Researcher: The target is a DUF892 family protein from Chitinophagaceae: MTEEDARFYRLAALLNEAILHDFESVVRLLYRVDVPEKKVRAALAENNADAGTVLARLLLEREREKAASRARYRMPDEDIPEDERW

The starting antibody Fv, with its heavy chain (HC) and light chain (LC) each numbered sequentially, is: VH: EVQLQQSGAELVKPGASVKLSCTSSGFTPGDNYIQWVKQRPEEGLEWIGRIRVYDGNTKYDPKFQGKATITVDTSSNTAYLQLNSLTSEDTALYYCTRITLTGLQLRDYWGQGTLVTVSA VL: DIQMTQSPASLSASVGETVTITCRASGNVGSYLSWFQQKQGKSPQLLVYSASFLLDGVPSRFSGSGSGTQYSLKINSLQPEDFGTYYCQHTYGSPWTFGGGTKLEIK

Modeller: All structures and effects on binding here come from computation, not experiment.

Researcher: If you tried HC T28Y, G30K and L101Y with LC Y49T, what would you anticipate for binding?

Modeller: A large predicted decline. In the parent sequence, HC L101 rests against target L14 and A18, while LC Y49 covers A13, L14 and E17. The variant has no reliable pose. Crowding at HC 101 or lost coverage at LC 49 could contribute, but the substitutions cannot be separated.

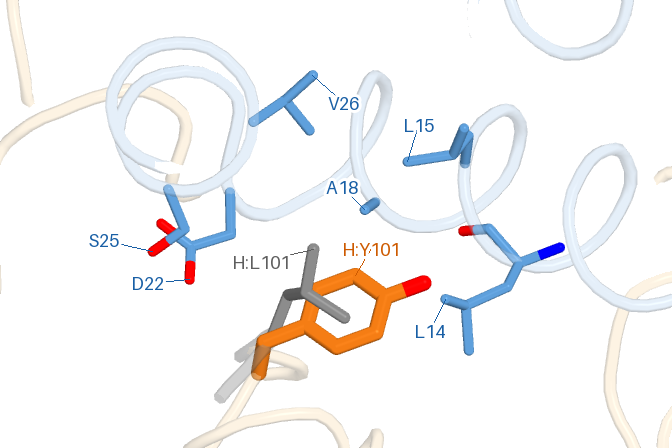
HC L101Y overlaid on the parent pose near target L14, A18 and D22, with the old side chain gray, the new orange and the target blue. Throughout, dashed lines are the polar contacts of just the one model drawn; the discussion ignores those that don't recur across predictions.

Researcher: Does HC D108N make the binder stickier?

Modeller: Yes, it is predicted to be stickier, and this becomes the parent sequence. Neither residue at this CDR-H3 position touches the target steadily, and HC L101 loses a backbone hydrogen bond to target S25, so the contacts don't explain the gain. Shedding negative charge may suit this acidic target.

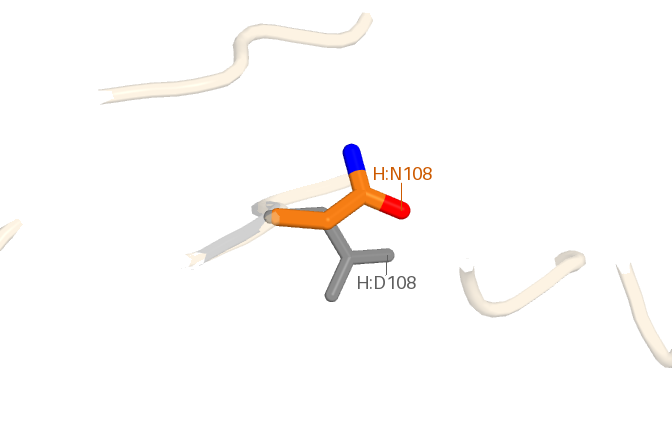
HC D108N, with no target residue close enough to draw.

Researcher: Should HC L106F be considered a gain-of-binding variant?

Modeller: No, it loses heavily in predicted binding. This CDR-H3 leucine fits against target L14, E17 and A18, whereas phenylalanine yields no dependable pose. Both are hydrophobic, so I infer that the rigid ring is the wrong shape for this patch of helix.

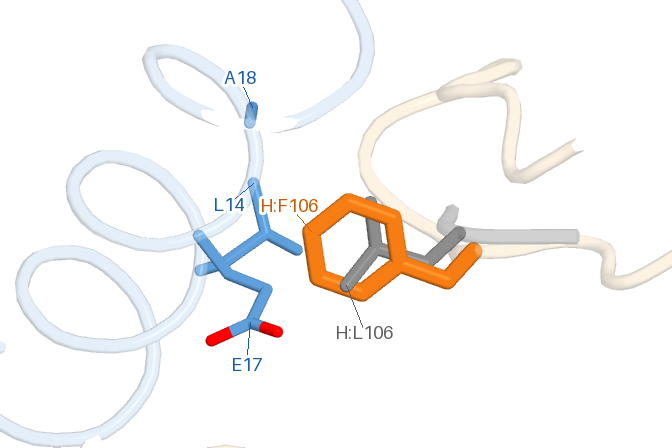
HC L106F beside target L14, E17 and A18.

Researcher: Is HC D31N, L101F and L106N with LC F53Y favourable or unfavourable?

Modeller: Strongly unfavourable in the prediction, with no trustworthy pose. It replaces both leucines lying against target L14 and A18, one with a ring and one with a polar amide, which may spoil the hydrophobic fit. The changes at HC D31, beside target E24, and LC F53, against Y9, R10 and A13, cannot be judged separately.

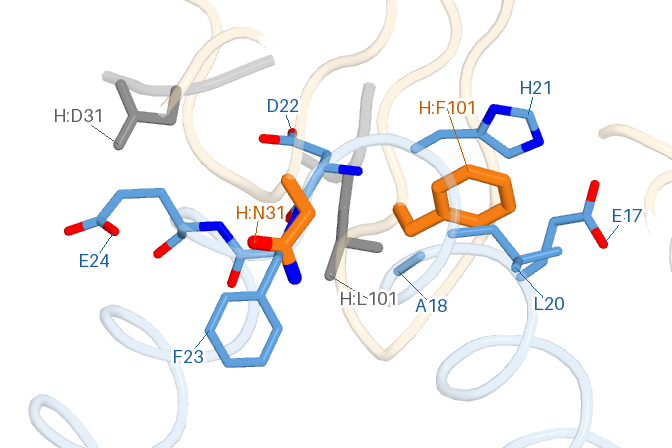
HC L101F and D31N overlaid on the parent pose near target A18, D22 and E24.

Researcher: What would you expect from HC G30N and Y33N with LC P95S and W96F?

Modeller: A predicted improvement, and all four join the parent sequence. HC N33 in CDR-H1 keeps the tyrosine's contact and backbone hydrogen bond with target H21, and adds a hydrogen bond to the L20 backbone. Elsewhere, HC P29 settles against target R28 and HC Y54 against E24. HC N30 and LC S95 make no steady contact, and LC F96 only grazes H21, where tryptophan sat firmly. The new hydrogen bond plausibly helps, though no substitution is isolated.

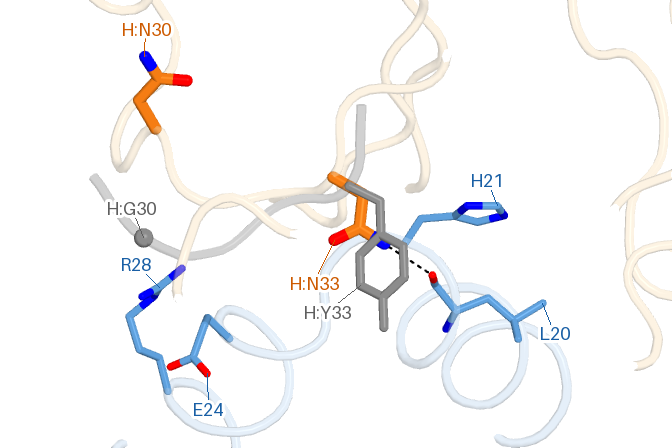
HC Y33N and G30N near target L20, H21, E24 and R28.

Researcher: Would HC N32L, N33A and T100D with LC Y32R be stickier?

Modeller: No, less sticky by prediction. HC A33 lacks the hydrogen bonds to target L20 and H21, HC L32 lets go of D22, and HC D100 brings a like charge up to that aspartate. LC R32 only brushes target L20, which tyrosine covered. A salt bridge between HC D31 and target R28 also disappears. Any of these could contribute.

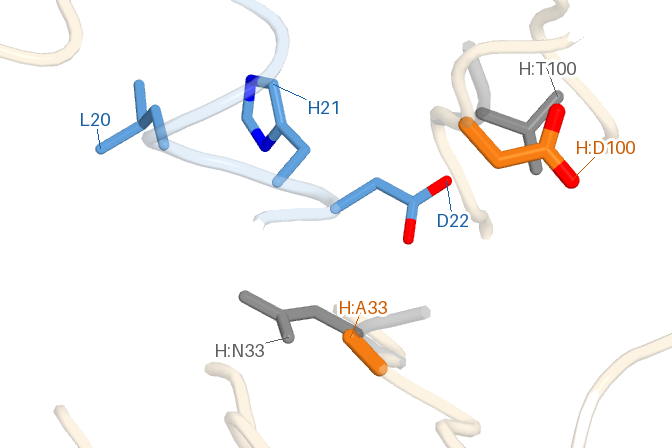
HC N33A and T100D near target L20, H21 and D22.

Researcher: Is HC D31W, N32Y and I99S with LC Y49R a gain-of-binding variant?

Modeller: No, the computed loss is large, and no pose is convincing. Bulky rings replace small polar residues beside target D22 and E24, serine replaces the isoleucine against H21, and arginine replaces the ring over A13 and L14. Crowding and lost hydrophobic contact are both plausible.

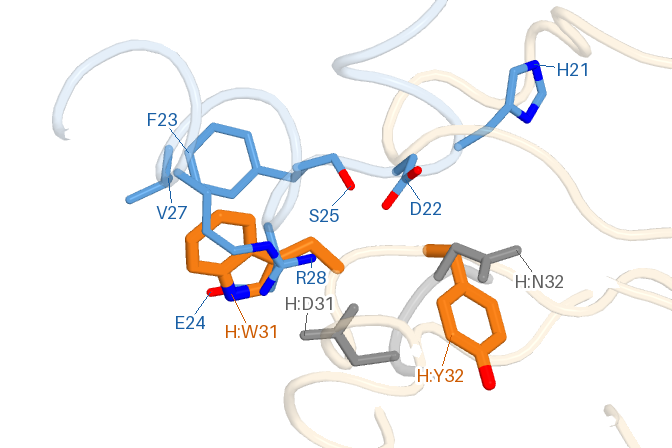
HC D31W and N32Y overlaid on the parent pose near target D22, E24 and R28.

Researcher: State whether HC N32H, L104F and L106P with LC Y32R is favourable.

Modeller: It is modelled as very unfavourable, and the pose shifts. HC F104 moves from target L14 to L29, while HC P106 keeps L14 but loses E17 and A18. HC H32 gains a hydrogen bond to target D22, and LC R32 trades L20 for one to N16. These apparently cannot offset the disturbed CDR-H3 fit.

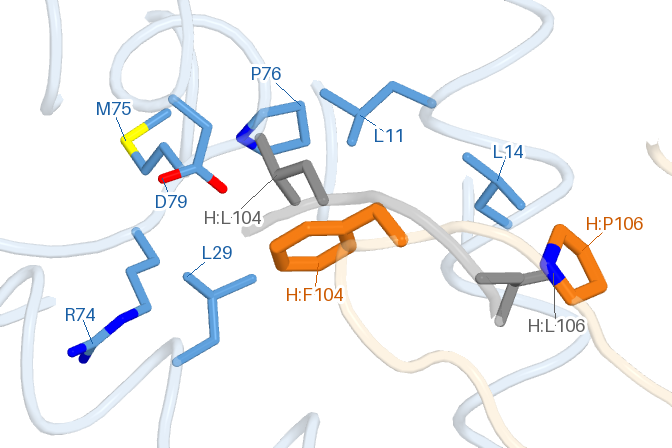
HC L104F and L106P near target L11, L14 and L29.

Researcher: If you tried HC D31R, L104D and L106I with LC F53N, what would you anticipate?

Modeller: A decline in predicted binding. HC I106 keeps leucine's contacts, and HC R31 forms a salt bridge with target E24 in place of aspartate's with R28. However, HC D104 mostly withdraws from target L14, and LC N53 leaves Y9 and only skims R10 and A13. Making those hydrophobic residues polar is the likelier cost.

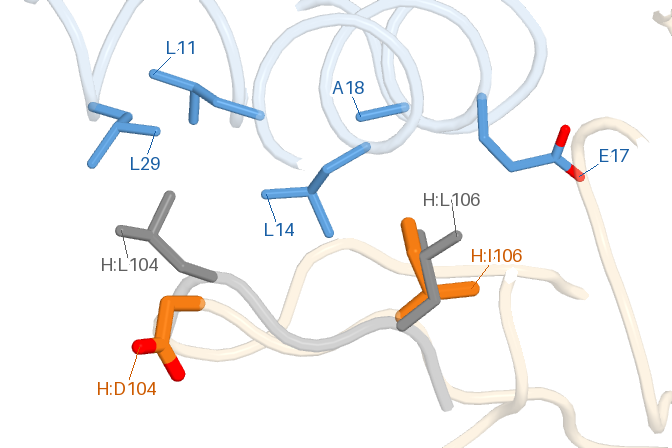
HC L106I and L104D near target L14, E17 and A18.

Researcher: Does HC T100S make it stickier?

Modeller: No, it is predicted to be about equally sticky, so threonine stays. Either residue only grazes target D22, suggesting that the methyl group contributes little.

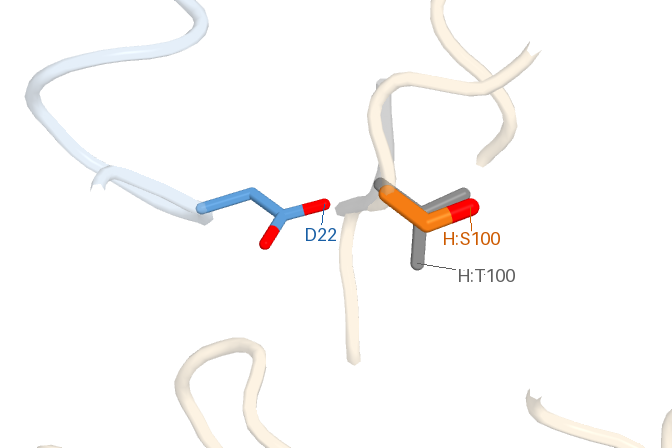
HC T100S beside target D22.

Researcher: Should HC D31S and L101V with LC S34T and Y49F count as a gain?

Modeller: No, predicted binding is neutral, and the parent sequence stands. HC V101 still meets target L14 and A18, and LC F49 retains tyrosine's contacts while adding R10. HC S31 gives up the salt bridge to target R28, but also the repulsion from D22 and E24. LC T34 loses a faint touch on E17. New LC hydrogen bonds to target N16 and E17 may balance HC L106 slipping off L14 and A18.

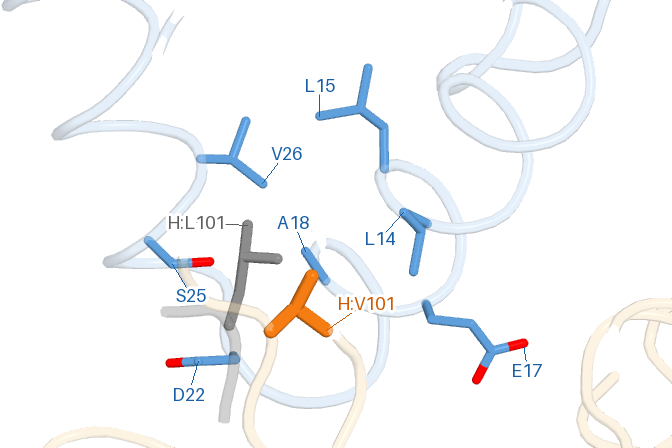
HC L101V near target L14, E17, A18, D22 and S25.

Researcher: Is HC D31F, Y54H, I99V and L106R favourable or unfavourable?

Modeller: Markedly unfavourable as computed, without a credible pose. A long, charged arginine probably suits leucine's place against target L14 and A18 poorly. Still, the design also removes the R28 salt bridge and alters the residues against target F23, E24 and H21, so the cause is uncertain.

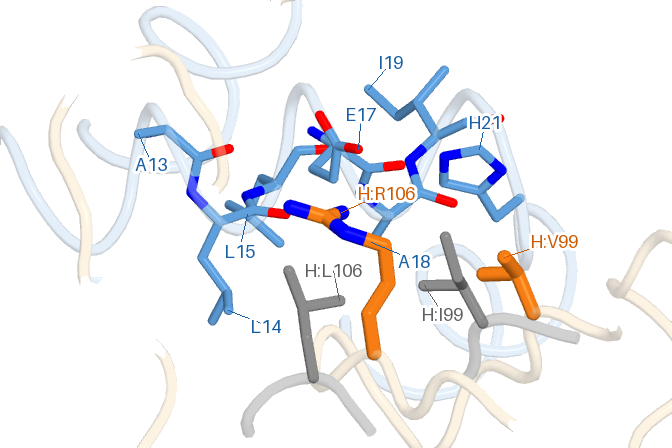
HC L106R and I99V overlaid on the parent pose near target L14, E17, A18 and H21.

Researcher: What outcome would you anticipate for HC L101F alone?

Modeller: A steep predicted decline, with no settled pose. Leucine nestles among target L14, A18 and V26 while its backbone hydrogen-bonds to D22. Since valine is accommodated, the site probably lacks room for a ring. That also fits the earlier designs with tyrosine or phenylalanine here.

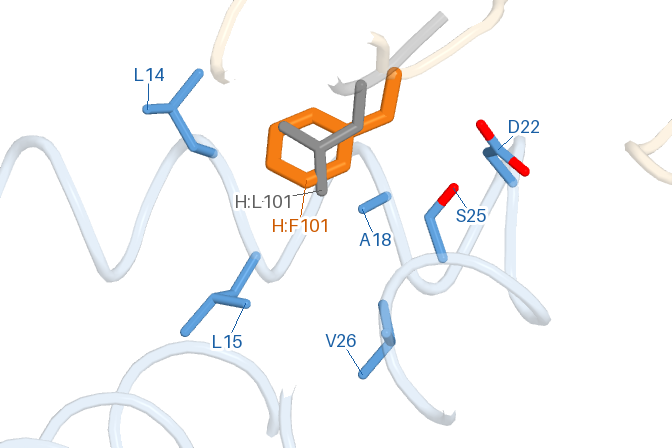
HC L101F among target L14, A18, D22 and V26.

Researcher: Do HC I99T and L101V with LC S50H and T91K make it stickier?

Modeller: No, about equally sticky in the model, so none is kept. HC T99 still meets target H21, and HC V101 holds L14, A18 and D22 but not V26. LC H50 rests against target A13 and N16, while LC K91 gains a salt bridge to E17 and a hydrogen bond to H21. Meanwhile HC L106 loses A18 and LC Y49 loses L14, which may cancel the polar gains.

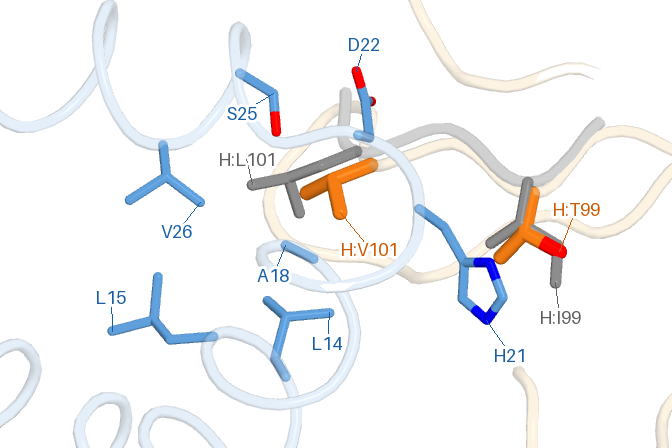
HC L101V and I99T near target L14, A18, H21 and D22.

Researcher: Is HC P29E, Y54D and L101H with LC Y32M a gain-of-binding variant?

Modeller: No, a large loss is predicted, and the pose is unreliable. Histidine puts another ring at HC 101, and HC D54 places an acid where tyrosine met target F23 and E24. The residues against target R28 and L20 change too, so no single cause stands out.

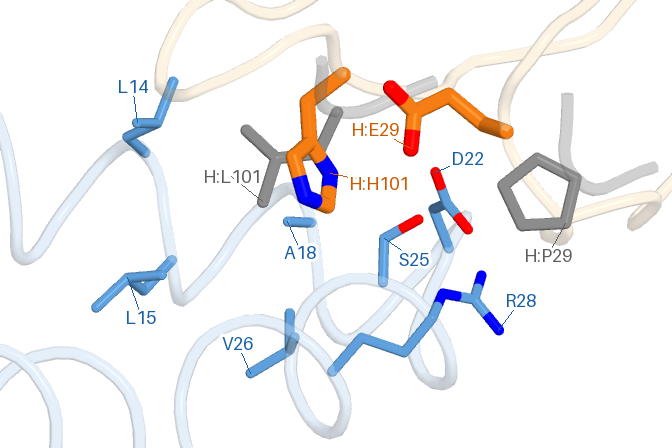
HC L101H and P29E overlaid on the parent pose near target L14, A18, V26 and R28.

Researcher: Which design is best overall?

Modeller: The one with HC G30N, Y33N and D108N and LC P95S and W96F. It is predicted to bind far better than the start, with moderate confidence in the interface.

Its sequence is: VH: EVQLQQSGAELVKPGASVKLSCTSSGFTPNDNNIQWVKQRPEEGLEWIGRIRVYDGNTKYDPKFQGKATITVDTSSNTAYLQLNSLTSEDTALYYCTRITLTGLQLRNYWGQGTLVTVSA VL: DIQMTQSPASLSASVGETVTITCRASGNVGSYLSWFQQKQGKSPQLLVYSASFLLDGVPSRFSGSGSGTQYSLKINSLQPEDFGTYYCQHTYGSSFTFGGGTKLEIK

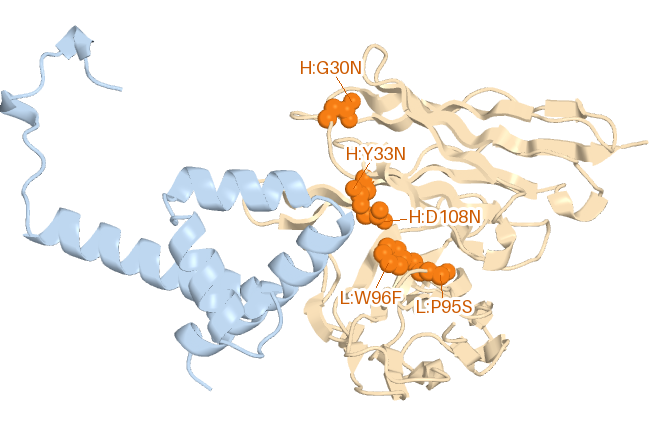
The final complex, target pale blue and binder pale orange, with side chains that differ from the start as orange spheres.

Researcher: What does this target want from a binder?

Modeller: The predictions favor aliphatic side chains at HC 101, 104 and 106, around target L14 and A18, with leucine the best supported and valine tolerated at 101. They favor keeping aromatics at LC 32, 49 and 53 along the helix from target Y9 to L20, and at HC 54 against F23 and E24. Around target L20 to D22, they favor asparagines at HC 32 and 33, with HC I99 against H21. Away from the contacts, asparagine is preferred to aspartate at HC 108.

The clearest thing to avoid is an aromatic ring at HC 101 or 106. Evidence from combined substitutions also argues against polar residues at HC 104 and 106 and added acids beside target D22 or E24. Extra hydrogen bonds and salt bridges bring no predicted gain in the designs where hydrophobic contacts slip.